# An antibody Fv against the ATP synthase epsilon chain

The starting design is an antibody Fv modelled against the ATP synthase epsilon chain from Phycisphaerae. All structures and changes in binding described here come from computation, not measurement.

Target sequence: MTTFHCKIVTPSEAVLDEEVQYVSFQAFDGQQGVMRGASPFLSKLGGGVCRIDSATGSTEYVLAGGFAQMNQNSLVLLADGAELASSINPEDAQKKVSQADAKVNAVNEKPLTLAQRESIENEQSLARARLTASRRR

Starting design: VH: EVQLQQSGPELVKPGASVKMSCKASGYTFTGYPIHWVKQKPGQGLEWIGFINPNDGYTKYNEKFKGKATLTSDKSSSTAYMELSSLTSKDSAVYYCARFLQPSKGMAYWGQGTTLTVSS VL: DVLMTQTPLSLPVSLGDQASISCRSSQSLLTDSGTNLLEWYLQKPGQSPKLLIYKASNRFSGVPDRFSGSGSGTDFTLKISRVEAEDLGVYYCFQDYDQPLTFGGGTKLEIK

Structure prediction before any mutation:
């Protein structure tokens, strides 16, 4: 048996709840891969691509951040947001990158709290990941 | 609405090759694998393999390695299957299909392409 | 390879009868999470196969509730509570637990 259970959950819904063979996702320190039998862990998610491989093929999501929890061959991705990578309009993704870049540039013009600054930077990271995912093959 | 439109029937001679198509519409082609299934006249279904259009990765039933070659073209939202070194055993209806989600079944099927290999 | 064995090969019925179709796999299709990766398809004459049931017991959208799937592990059953003319055709079980993905040999539901 090479499968394990994977859930992708957002505040509004369960986006994926399936048996899979391999999952990779963007952790805060790089892309992390998970197979059946991985040791328990809790990781913080960055904005980025989540690839799901199963017996029937591959699917990709863009996750907006959150946490990944692995225990007893069950992976739960508690994502702040999730969308199918293939559903992303490249023109819209580019527009979001331009908007996020403008917000980051404006940070140098007025004082912001640490939380406000992190939010703007996270928005930029996600927008860039969405653009990259929209341009894949 | 999701649709898979397959190319028309083929009549070919033994030893030749044939390439059939499966054009997807109503969804983003690169987001889902395309599976291929064989059905000989009056017989059951056999899984051939799949292609991931996003990166071109293929997986084949060992029985069809060397016989079937799966490709895709993102710009036309079309998957292809080429069958080589044809014999009468290759005469069948060939389907393309897409899963609803991984593990939730092949909800979308093409209409089938009939291949007849005759001398 | 996971061998899928269906019985009976042919099932003659009268309209209104209950029908029961069996599928046995050569290995368990039950995952650690309690999910059985078994599907049922109907192929009506001259048509492509159509999904009826996924994960052993979940009806696909639009499938009448007279169809029910049950079973676990290696033994699975599809039941039709009252057969209608539109139900006639060949039924296939299918596993997507392990590659190669495999179908059962089919069960033809036909009028007596």
């Amino acid at each position: 048996m090479t499968t394990f259970h994977c859930k992708i959950v957002t505040p509004s819904e369960a986006v994926l709840d399936e048996e899979v063979q391999y999952v990779s996702f963007q952790a805060f320190d790089g892309q992390q891969g998970v197979m059946r039998g991985a040791s328990p862990f809790l990781s913080k998610l960055g904005g980025g691509v989540c690839r799901i491989d199963s017996a029937t093929g591959s699917t990709e999501y863009v996750l907006a951040g959150g946490f990944a929890q692995m225990n007893q061959n069950s992976l739960v991705l508690l994502a702040d947001g999730a969308e199918l990578a293939s559903s992303i309009n490249p023109e819209d993704a580019q527009k979001k990158v331009s908007q996020a870049d403008a917000k980051v540039n404006a940070v140098n013009e007025k004082p912001l709290t640490l939380a406000q600054r992190e939010s703007i930077e996270n928005e930029q990271s996600l927008a860039r990941a969405r653009l990259t995912a929209s341009r894949r093959r | 609405e999701v649709q898979l439109q397959q190319s028309g029937p083929e009549l070919v001679k033994p030893g030749a090759s044939v390439k059939m198509s499966c054009k997807a519409s109503g969804y983003t082609f690169t987001g889902y694998p395309i599976h291929w299934v064989k059905q000989k006249p009056g017989q059951g279904l056999e899984w051939i393999g799949f292609i991931n259009p996003n990166d071109g990765y293929t997986k084949y039933n060992e029985k069809f390695k060397g016989k079937a070659t799966l490709t895709s073209d993102k710009s036309s939202s079309t998957a292809y299957m080429e069958l080589s070194s044809l014999t009468s055993k290759d005469s069948a209806v060939y389907y393309c299909a897409r899963f609803l989600q991984p593990s939730k079944g092949m909800a979308y099927w093409g209409q089938g392409t009939t291949l007849t290999v005759s001398s | 390879d996971v061998l899928m064995t269906q019985t009976p090969l042919s099932l003659p019925v009268s309209l209104g009868d209950q029908a029961s179709i069996s599928c046995r796999s050569s290995q368990s299709l039950l995952t650690d999470s309690g999910t059985n990766l078994l599907e049922w398809y109907l192929q009506k004459p001259g048509q492509s196969p159509k999904l009826l049931i996924y994960k052993a017991s979940n009806r696909f959208s639009g499938v009448p509730d007279r169809f029910s799937g049950s079973g676990s592990g290696t033994d699975f059953t599809l039941k039709i509570s009252r057969v209608e003319a539109e139900d006639l055709g060949v039924y296939y079980c299918f596993q997507d637990y392990d590659q190669p993905l495999t179908f059962g040999g089919g069960t033809k539901l036909e009028i007596k």

Binder residues carry HC (heavy chain) or LC (light chain), and unprefixed residues belong to the target. Numbering runs sequentially along each chain, not by an antibody scheme.

Both chains meet the target's Ala55–Thr56–Gly57 loop, where HC His35, HC Phe50, HC Phe99 and LC Asp96 surround Thr56. LC CDR1 gathers around Glu19, while HC Lys104 and LC Lys55 pair with Glu18. Elsewhere, the HC reaches Arg51, Ser86 and Arg137.

Each step mutates the reference, meaning the best design so far.

## 1. HC Phe50Gln, HC Asn52Ser, HC Pro102Gly

In this mutant, predicted binding is greatly diminished, and the starting design remains the reference. There, HC Phe50 lies against Thr56 and Gly57, HC Asn52 hydrogen-bonds to Ser58, and HC Pro102 skims the surface. The mutant cannot be placed reliably. Losing an aromatic face, shortening a polar side chain and loosening CDR3 could each contribute.

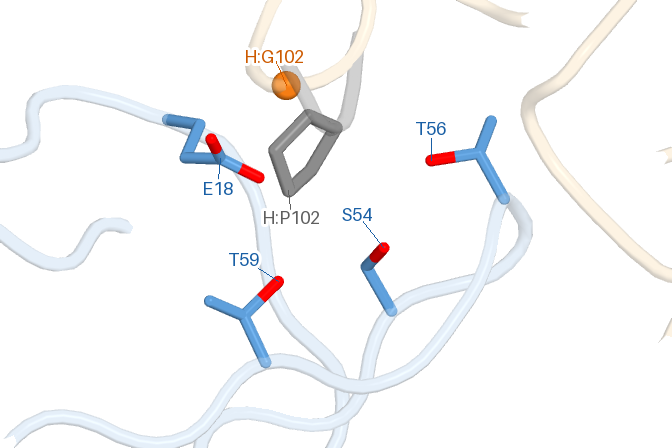
HC Pro102Gly near Glu18, Ser54, Thr56 and Thr59, with the old residue gray, the new orange and target residues blue. In every panel, a dashed line is a polar contact in that particular model; the description keeps to bonds found in a majority of the models.

## 2. HC Thr30Ser, HC Asp55Tyr, HC Pro102Leu

Calculations indicate that these mutations favor complex formation, and all three enter the reference. HC Tyr55 trades the aspartate's salt bridge with Arg51 for a hydrogen bond to Glu60 and packing against Glu60 and Arg136. HC Leu102 rests on Glu18 and Ser54, and its backbone hydrogen-bonds to Thr56; unlike proline, leucine has an amide hydrogen to donate. HC Ser30, like the threonine, only grazes Ser86 and Arg137.

The added packing plausibly outweighs the loss of the HC Lys104 salt bridge to Glu18 and the LC Lys55 bond to Asp17, although no mutation is isolated.

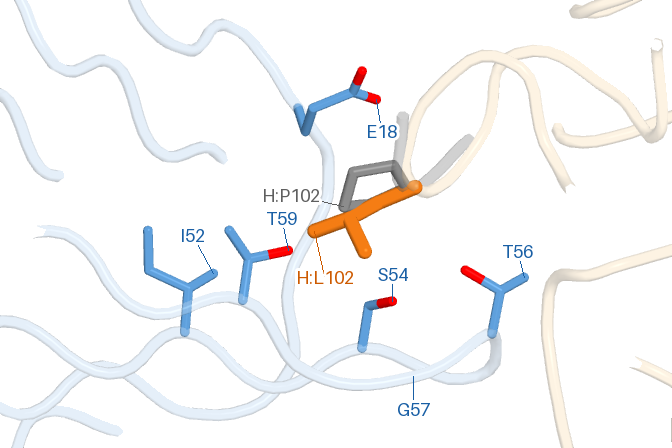
HC Pro102Leu among target residues including Glu18, Ser54 and Thr56.

## 3. HC Asn54Asp, LC Ser33Leu, LC Tyr97Glu

With this variant, binding is expected to fall far below the reference, which stays. Beforehand, HC Asn54 hydrogen-bonds to Glu60, LC Ser33 bonds to Glu19 and touches His5, and LC Tyr97 leans on Met1. No dependable pose emerges afterward. Possible costs include the lost serine hydroxyl and added negative charge facing a partly acidic surface.

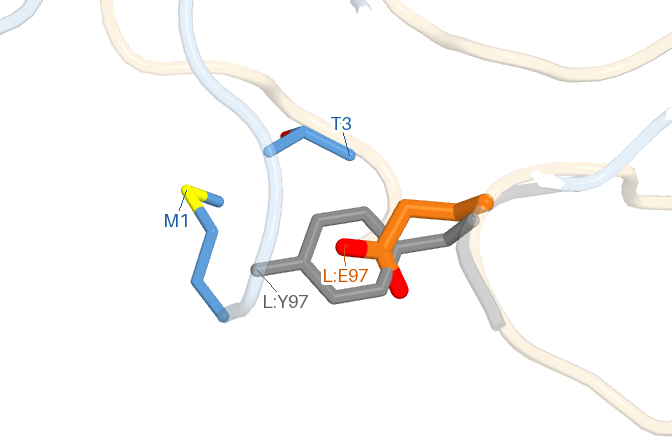
LC Tyr97Glu beside Met1 and Thr3.

## 4. HC Gly31Leu, HC Tyr55Glu, LC Leu30Phe

This mutant shows diminished computed binding and is set aside. HC Glu55 restores the Arg51 salt bridge but gives up the ring's contacts with Glu60 and Arg136. HC Leu31 gains packing on Ala85 and Ser86, while HC Thr28 loses its own on Ser86. LC position 30 has no lasting contact either way, but hydrogen bonds from LC Thr31 to Glu19 and HC Lys74 to Arg136 disappear. The salt bridge seems insufficient compensation.

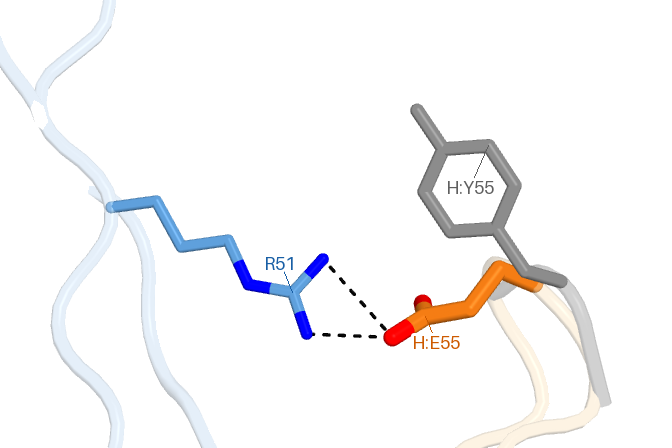
HC Tyr55Glu near Arg51, with the old binder laid onto the new pose.

## 5. HC Phe50Tyr

Calculations indicate that this mutation is about neutral toward complex formation, so the reference is unchanged. Either ring covers Thr56 and Gly57, and the added hydroxyl finds no target partner. HC Tyr55 loses its packing on Glu60. The shared aromatic face is probably what counts at HC position 50.

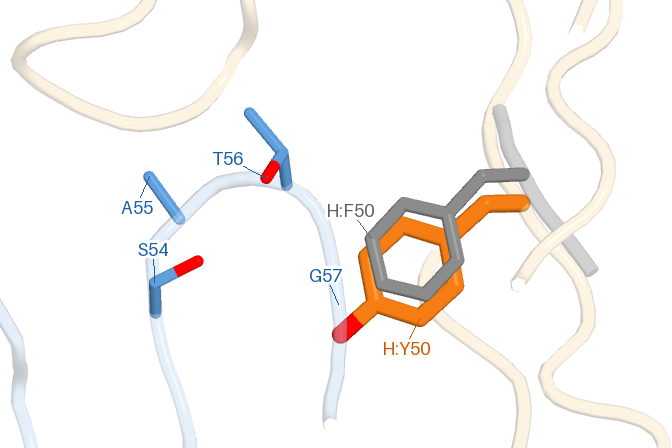
HC Phe50Tyr beside the stretch from Ser54 to Gly57.

## 6. HC Leu102Val, LC Leu30Ala, LC Asp32Asn

Binding is expected to decrease with this variant, and it is dropped. The shorter HC Val102 keeps Glu18 and meets Leu16, but loses Ser54 and the backbone bond to Thr56. Neutral LC Asn32 forfeits the aspartate's salt bridge to Arg36 and hydrogen bond to Asn73. LC position 30 remains unengaged, and LC Leu37 slips off Glu19. Lost reach, lost charge or both may be responsible.

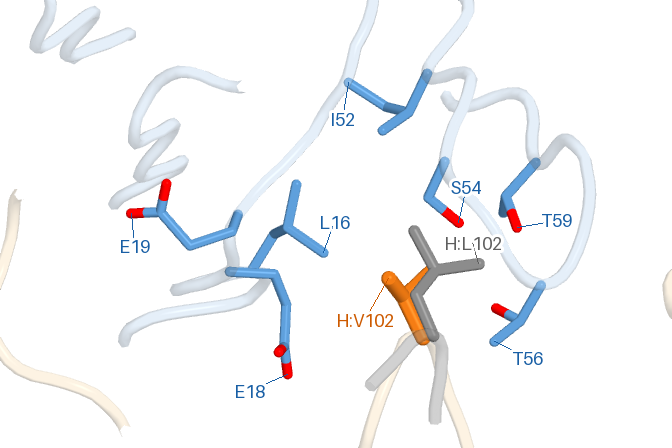
HC Leu102Val among target residues including Leu16, Glu18, Ser54 and Thr56.

## 7. HC Asn54Asp

In this mutant, predicted binding is roughly preserved, and the reference stands. A hydrogen bond to Glu60 gives way to neighboring negative charges. HC Ser30 gains packing on Arg137, while HC Tyr55 loses packing on Glu60 and HC Lys74 a bond to Arg137. These contacts do not readily explain the tolerance, but the result suggests that this mutation alone did not cause the drop in step 3.

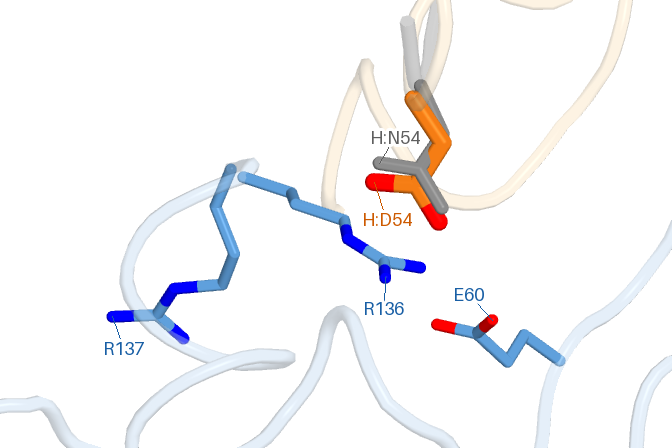
HC Asn54Asp near Glu60, Arg136 and Arg137.

## 8. HC Tyr55His, LC Leu37Val, LC Asp98Glu

Calculations indicate that this set disfavors complex formation, so it is not kept. HC His55 leaves Glu60 and Arg136 and merely brushes Ser58. LC Val37 no longer reaches Glu19, and LC position 98 stays marginal to Ala55. The two smaller side chains probably leave useful surface uncovered.

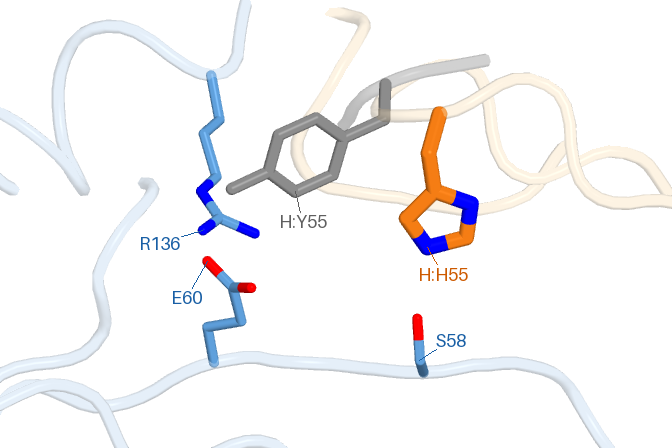
HC Tyr55His with Ser58, Glu60 and Arg136.

## 9. HC Phe50Tyr, HC Ser103Thr, LC Leu101Gln

With these mutations, binding is expected to decrease sharply, and the reference holds. In the reference, HC Ser103 bonds to Glu18 through both backbone and side chain, and LC Leu101 sits against Ala55. The variant's placement is uncertain. Since HC Phe50Tyr alone is neutral, suspicion falls on the added branch near Glu18, the polar amide near Ala55, or the combination.

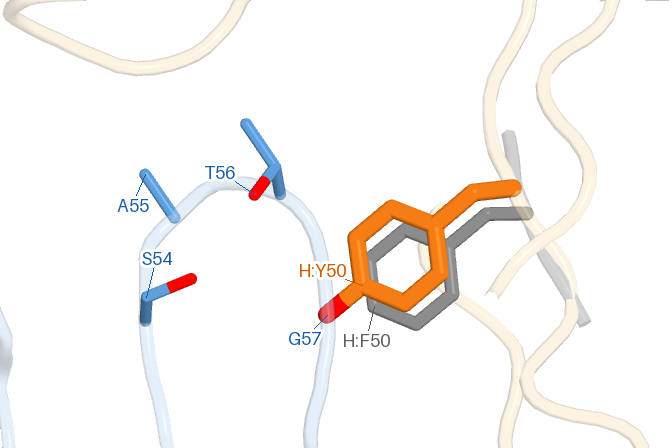
HC Phe50Tyr with Ser54, Ala55, Thr56 and Gly57.

## 10. HC Phe50Tyr, HC Asn54Asp, HC Tyr57Asn

This mutant shows enhanced predicted binding and becomes the reference. HC Tyr50 still covers Thr56 and Gly57. HC Asp54 gives up the Glu60 bond and lies loosely by Arg136 and Arg137, and HC position 57 has no persistent contact before or after. Hydrogen bonds appear elsewhere: HC Gln101 to Tyr61, LC Thr35 to Glu19, and LC Lys55 to the Asp17 backbone.

The first two mutations are individually neutral, so the gain may reflect HC Tyr57Asn or a joint effect on how the Fv sits. Local contacts do not explain it.

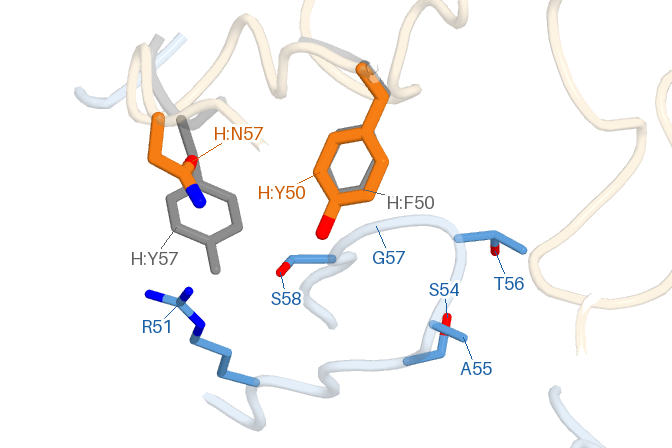
HC Phe50Tyr and HC Tyr57Asn with Arg51 and Ser54 through Ser58.

## 11. HC Phe99Tyr, LC Ser33Thr, LC Leu101Val

By calculation, these mutations disfavor complex formation, and none is retained. HC Tyr99 keeps Thr56, LC Thr33 keeps His5 and Glu19, and LC Val101 settles more firmly on Ala55. Elsewhere, HC Asn52 gains contact with Gly57 and Ser58, but HC Gln101 releases Tyr61, and HC Ser103 and HC Lys104 lose interactions with Glu18. Even conservative changes may disturb the seating of HC CDR3.

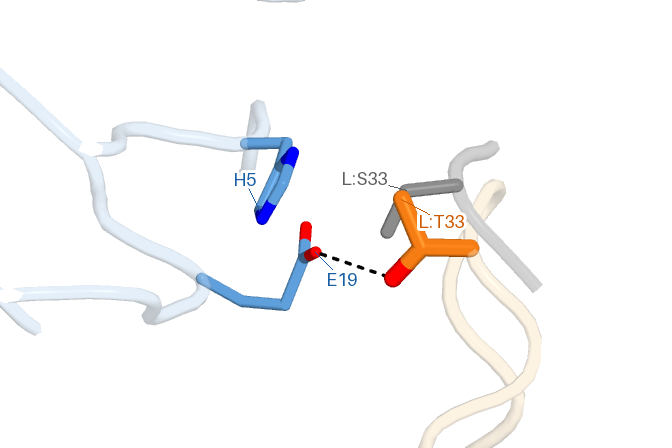
LC Ser33Thr beside His5 and Glu19.

## 12. HC Gly31Ala, HC His35Lys, LC Gln99Trp

This variant is expected to bind far more weakly than the reference and is discarded. HC Gly31 scarcely meets the target, whereas HC His35 and LC Gln99 hydrogen-bond to the backbones of Thr56 and Ala55, respectively. With no trustworthy new pose, we can only infer that a flexible cation or a bulky indole fits poorly against this loop.

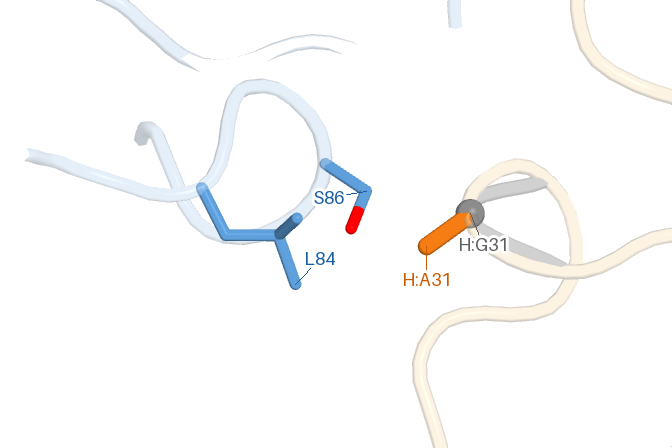
HC Gly31Ala near Leu84 and Ser86, with the variant laid onto the earlier design's pose.

## 13. LC Leu101Phe

In this mutant, modelled binding is diminished, so leucine stays. The ring presses on Ala55 and Thr56, which leucine only brushes, but LC Thr35 loses its hydrogen bond and packing with Glu19. Extra bulk may shift the LC, buying local contact at a cost elsewhere.

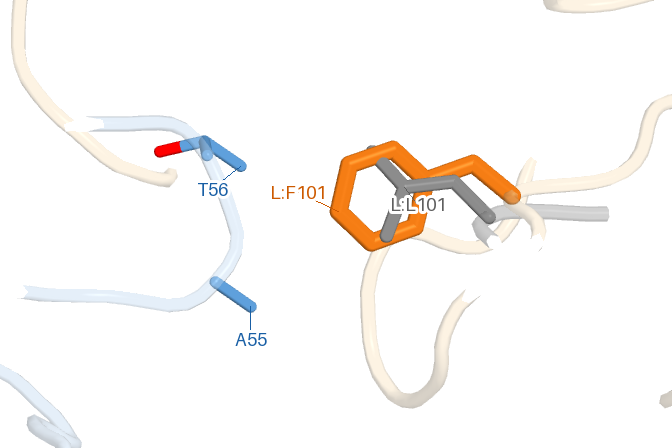
LC Leu101Phe beside Ala55 and Thr56.

## 14. HC Ser30Thr

Calculations indicate that this reversion favors complex formation, and it joins the reference. Serine rests against Arg137; threonine also packs against Arg136 and hydrogen-bonds to its backbone. Its methyl group may add surface and orient the hydroxyl.

HC Asp54 now forms a salt bridge with Arg51, HC Tyr55 bonds to Arg136, and HC Asn52 bonds to Ser58, although the hydrogen bonds gained in step 10 vanish. A mutation inherited in a favorable group, as in step 2, need not itself be helpful.

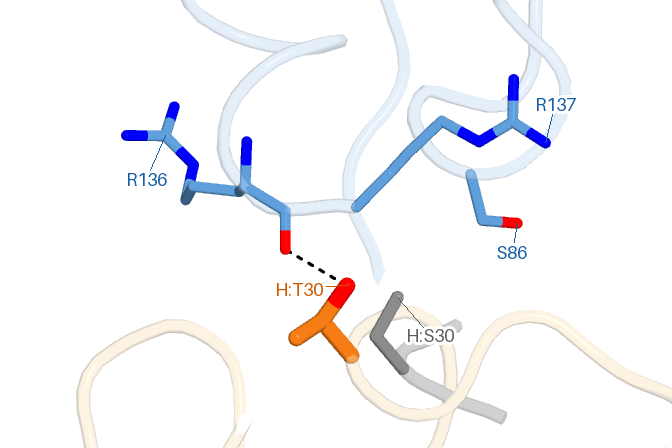
HC Ser30Thr with Ser86, Arg136 and Arg137.

## 15. HC Tyr55Asp, LC Asp96Ser, LC Tyr97Trp

Binding is expected to decrease greatly with this variant, leaving the reference in place. HC Asp55 pairs with Arg51 but abandons Glu60 and Arg136, and HC Thr30 also loses Arg136. LC Ser96 loosens contact with Thr56, while LC Trp97 gains packing on Met1. Dismantling the Arg136 contacts is a plausible cause, though the LC mutations may share the cost.

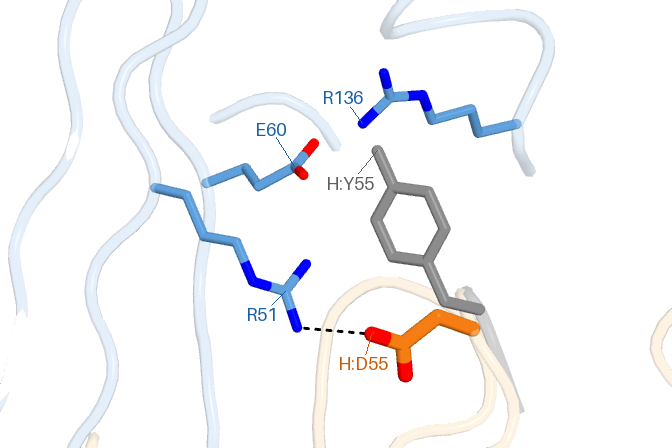
HC Tyr55Asp with Arg51, Glu60 and Arg136.

## What the target wants

The best design is that of step 14, predicted to bind far better than the start, with moderate confidence in its interface. It carries HC Phe50Tyr, HC Asn54Asp, HC Asp55Tyr, HC Tyr57Asn and HC Pro102Leu, with the LC unchanged.

Final design: VH: EVQLQQSGPELVKPGASVKMSCKASGYTFTGYPIHWVKQKPGQGLEWIGYINPDYGNTKYNEKFKGKATLTSDKSSSTAYMELSSLTSKDSAVYYCARFLQLSKGMAYWGQGTTLTVSS VL: DVLMTQTPLSLPVSLGDQASISCRSSQSLLTDSGTNLLEWYLQKPGQSPKLLIYKASNRFSGVPDRFSGSGSGTDFTLKISRVEAEDLGVYYCFQDYDQPLTFGGGTKLEIK

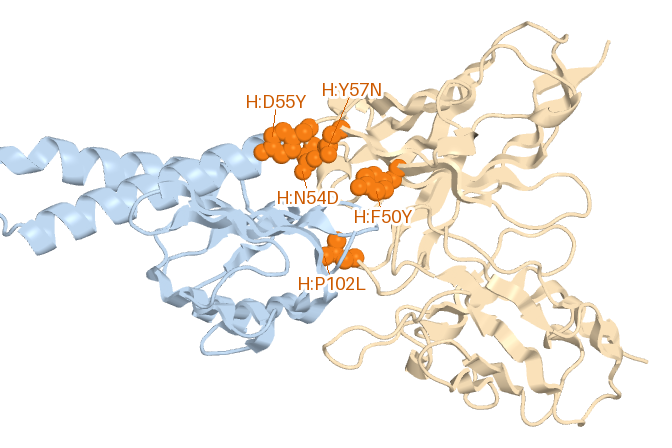
The final complex, with the target pale blue, the binder pale orange and side chains that differ from the start as orange spheres.

Around the Ala55–Gly57 loop, the predictions favor keeping aromatic faces, from phenylalanine or tyrosine at HC position 50 and from HC Phe99, along with hydrogen bonds to the target backbone from HC His35, HC Asn52 and LC Gln99. Near Arg136 and Glu60, they favor side chains that both pack and hydrogen-bond: HC Thr30, supported by a single mutation, and HC Tyr55, supported only by grouped ones. Along Glu18 and Glu19, the preferred designs combine HC Leu102 and LC Leu37 with the small hydroxyls of HC Ser103 and LC Ser33. LC Lys55 and LC Asp32 supply opposite charges for Glu18 and Arg36.

The predictions disfavor phenylalanine at LC position 101. With less certainty about individual causes, they also argue against an acid or histidine at HC position 55, shortening the contacting leucines, and replacing the residues that hydrogen-bond to the central loop's backbone.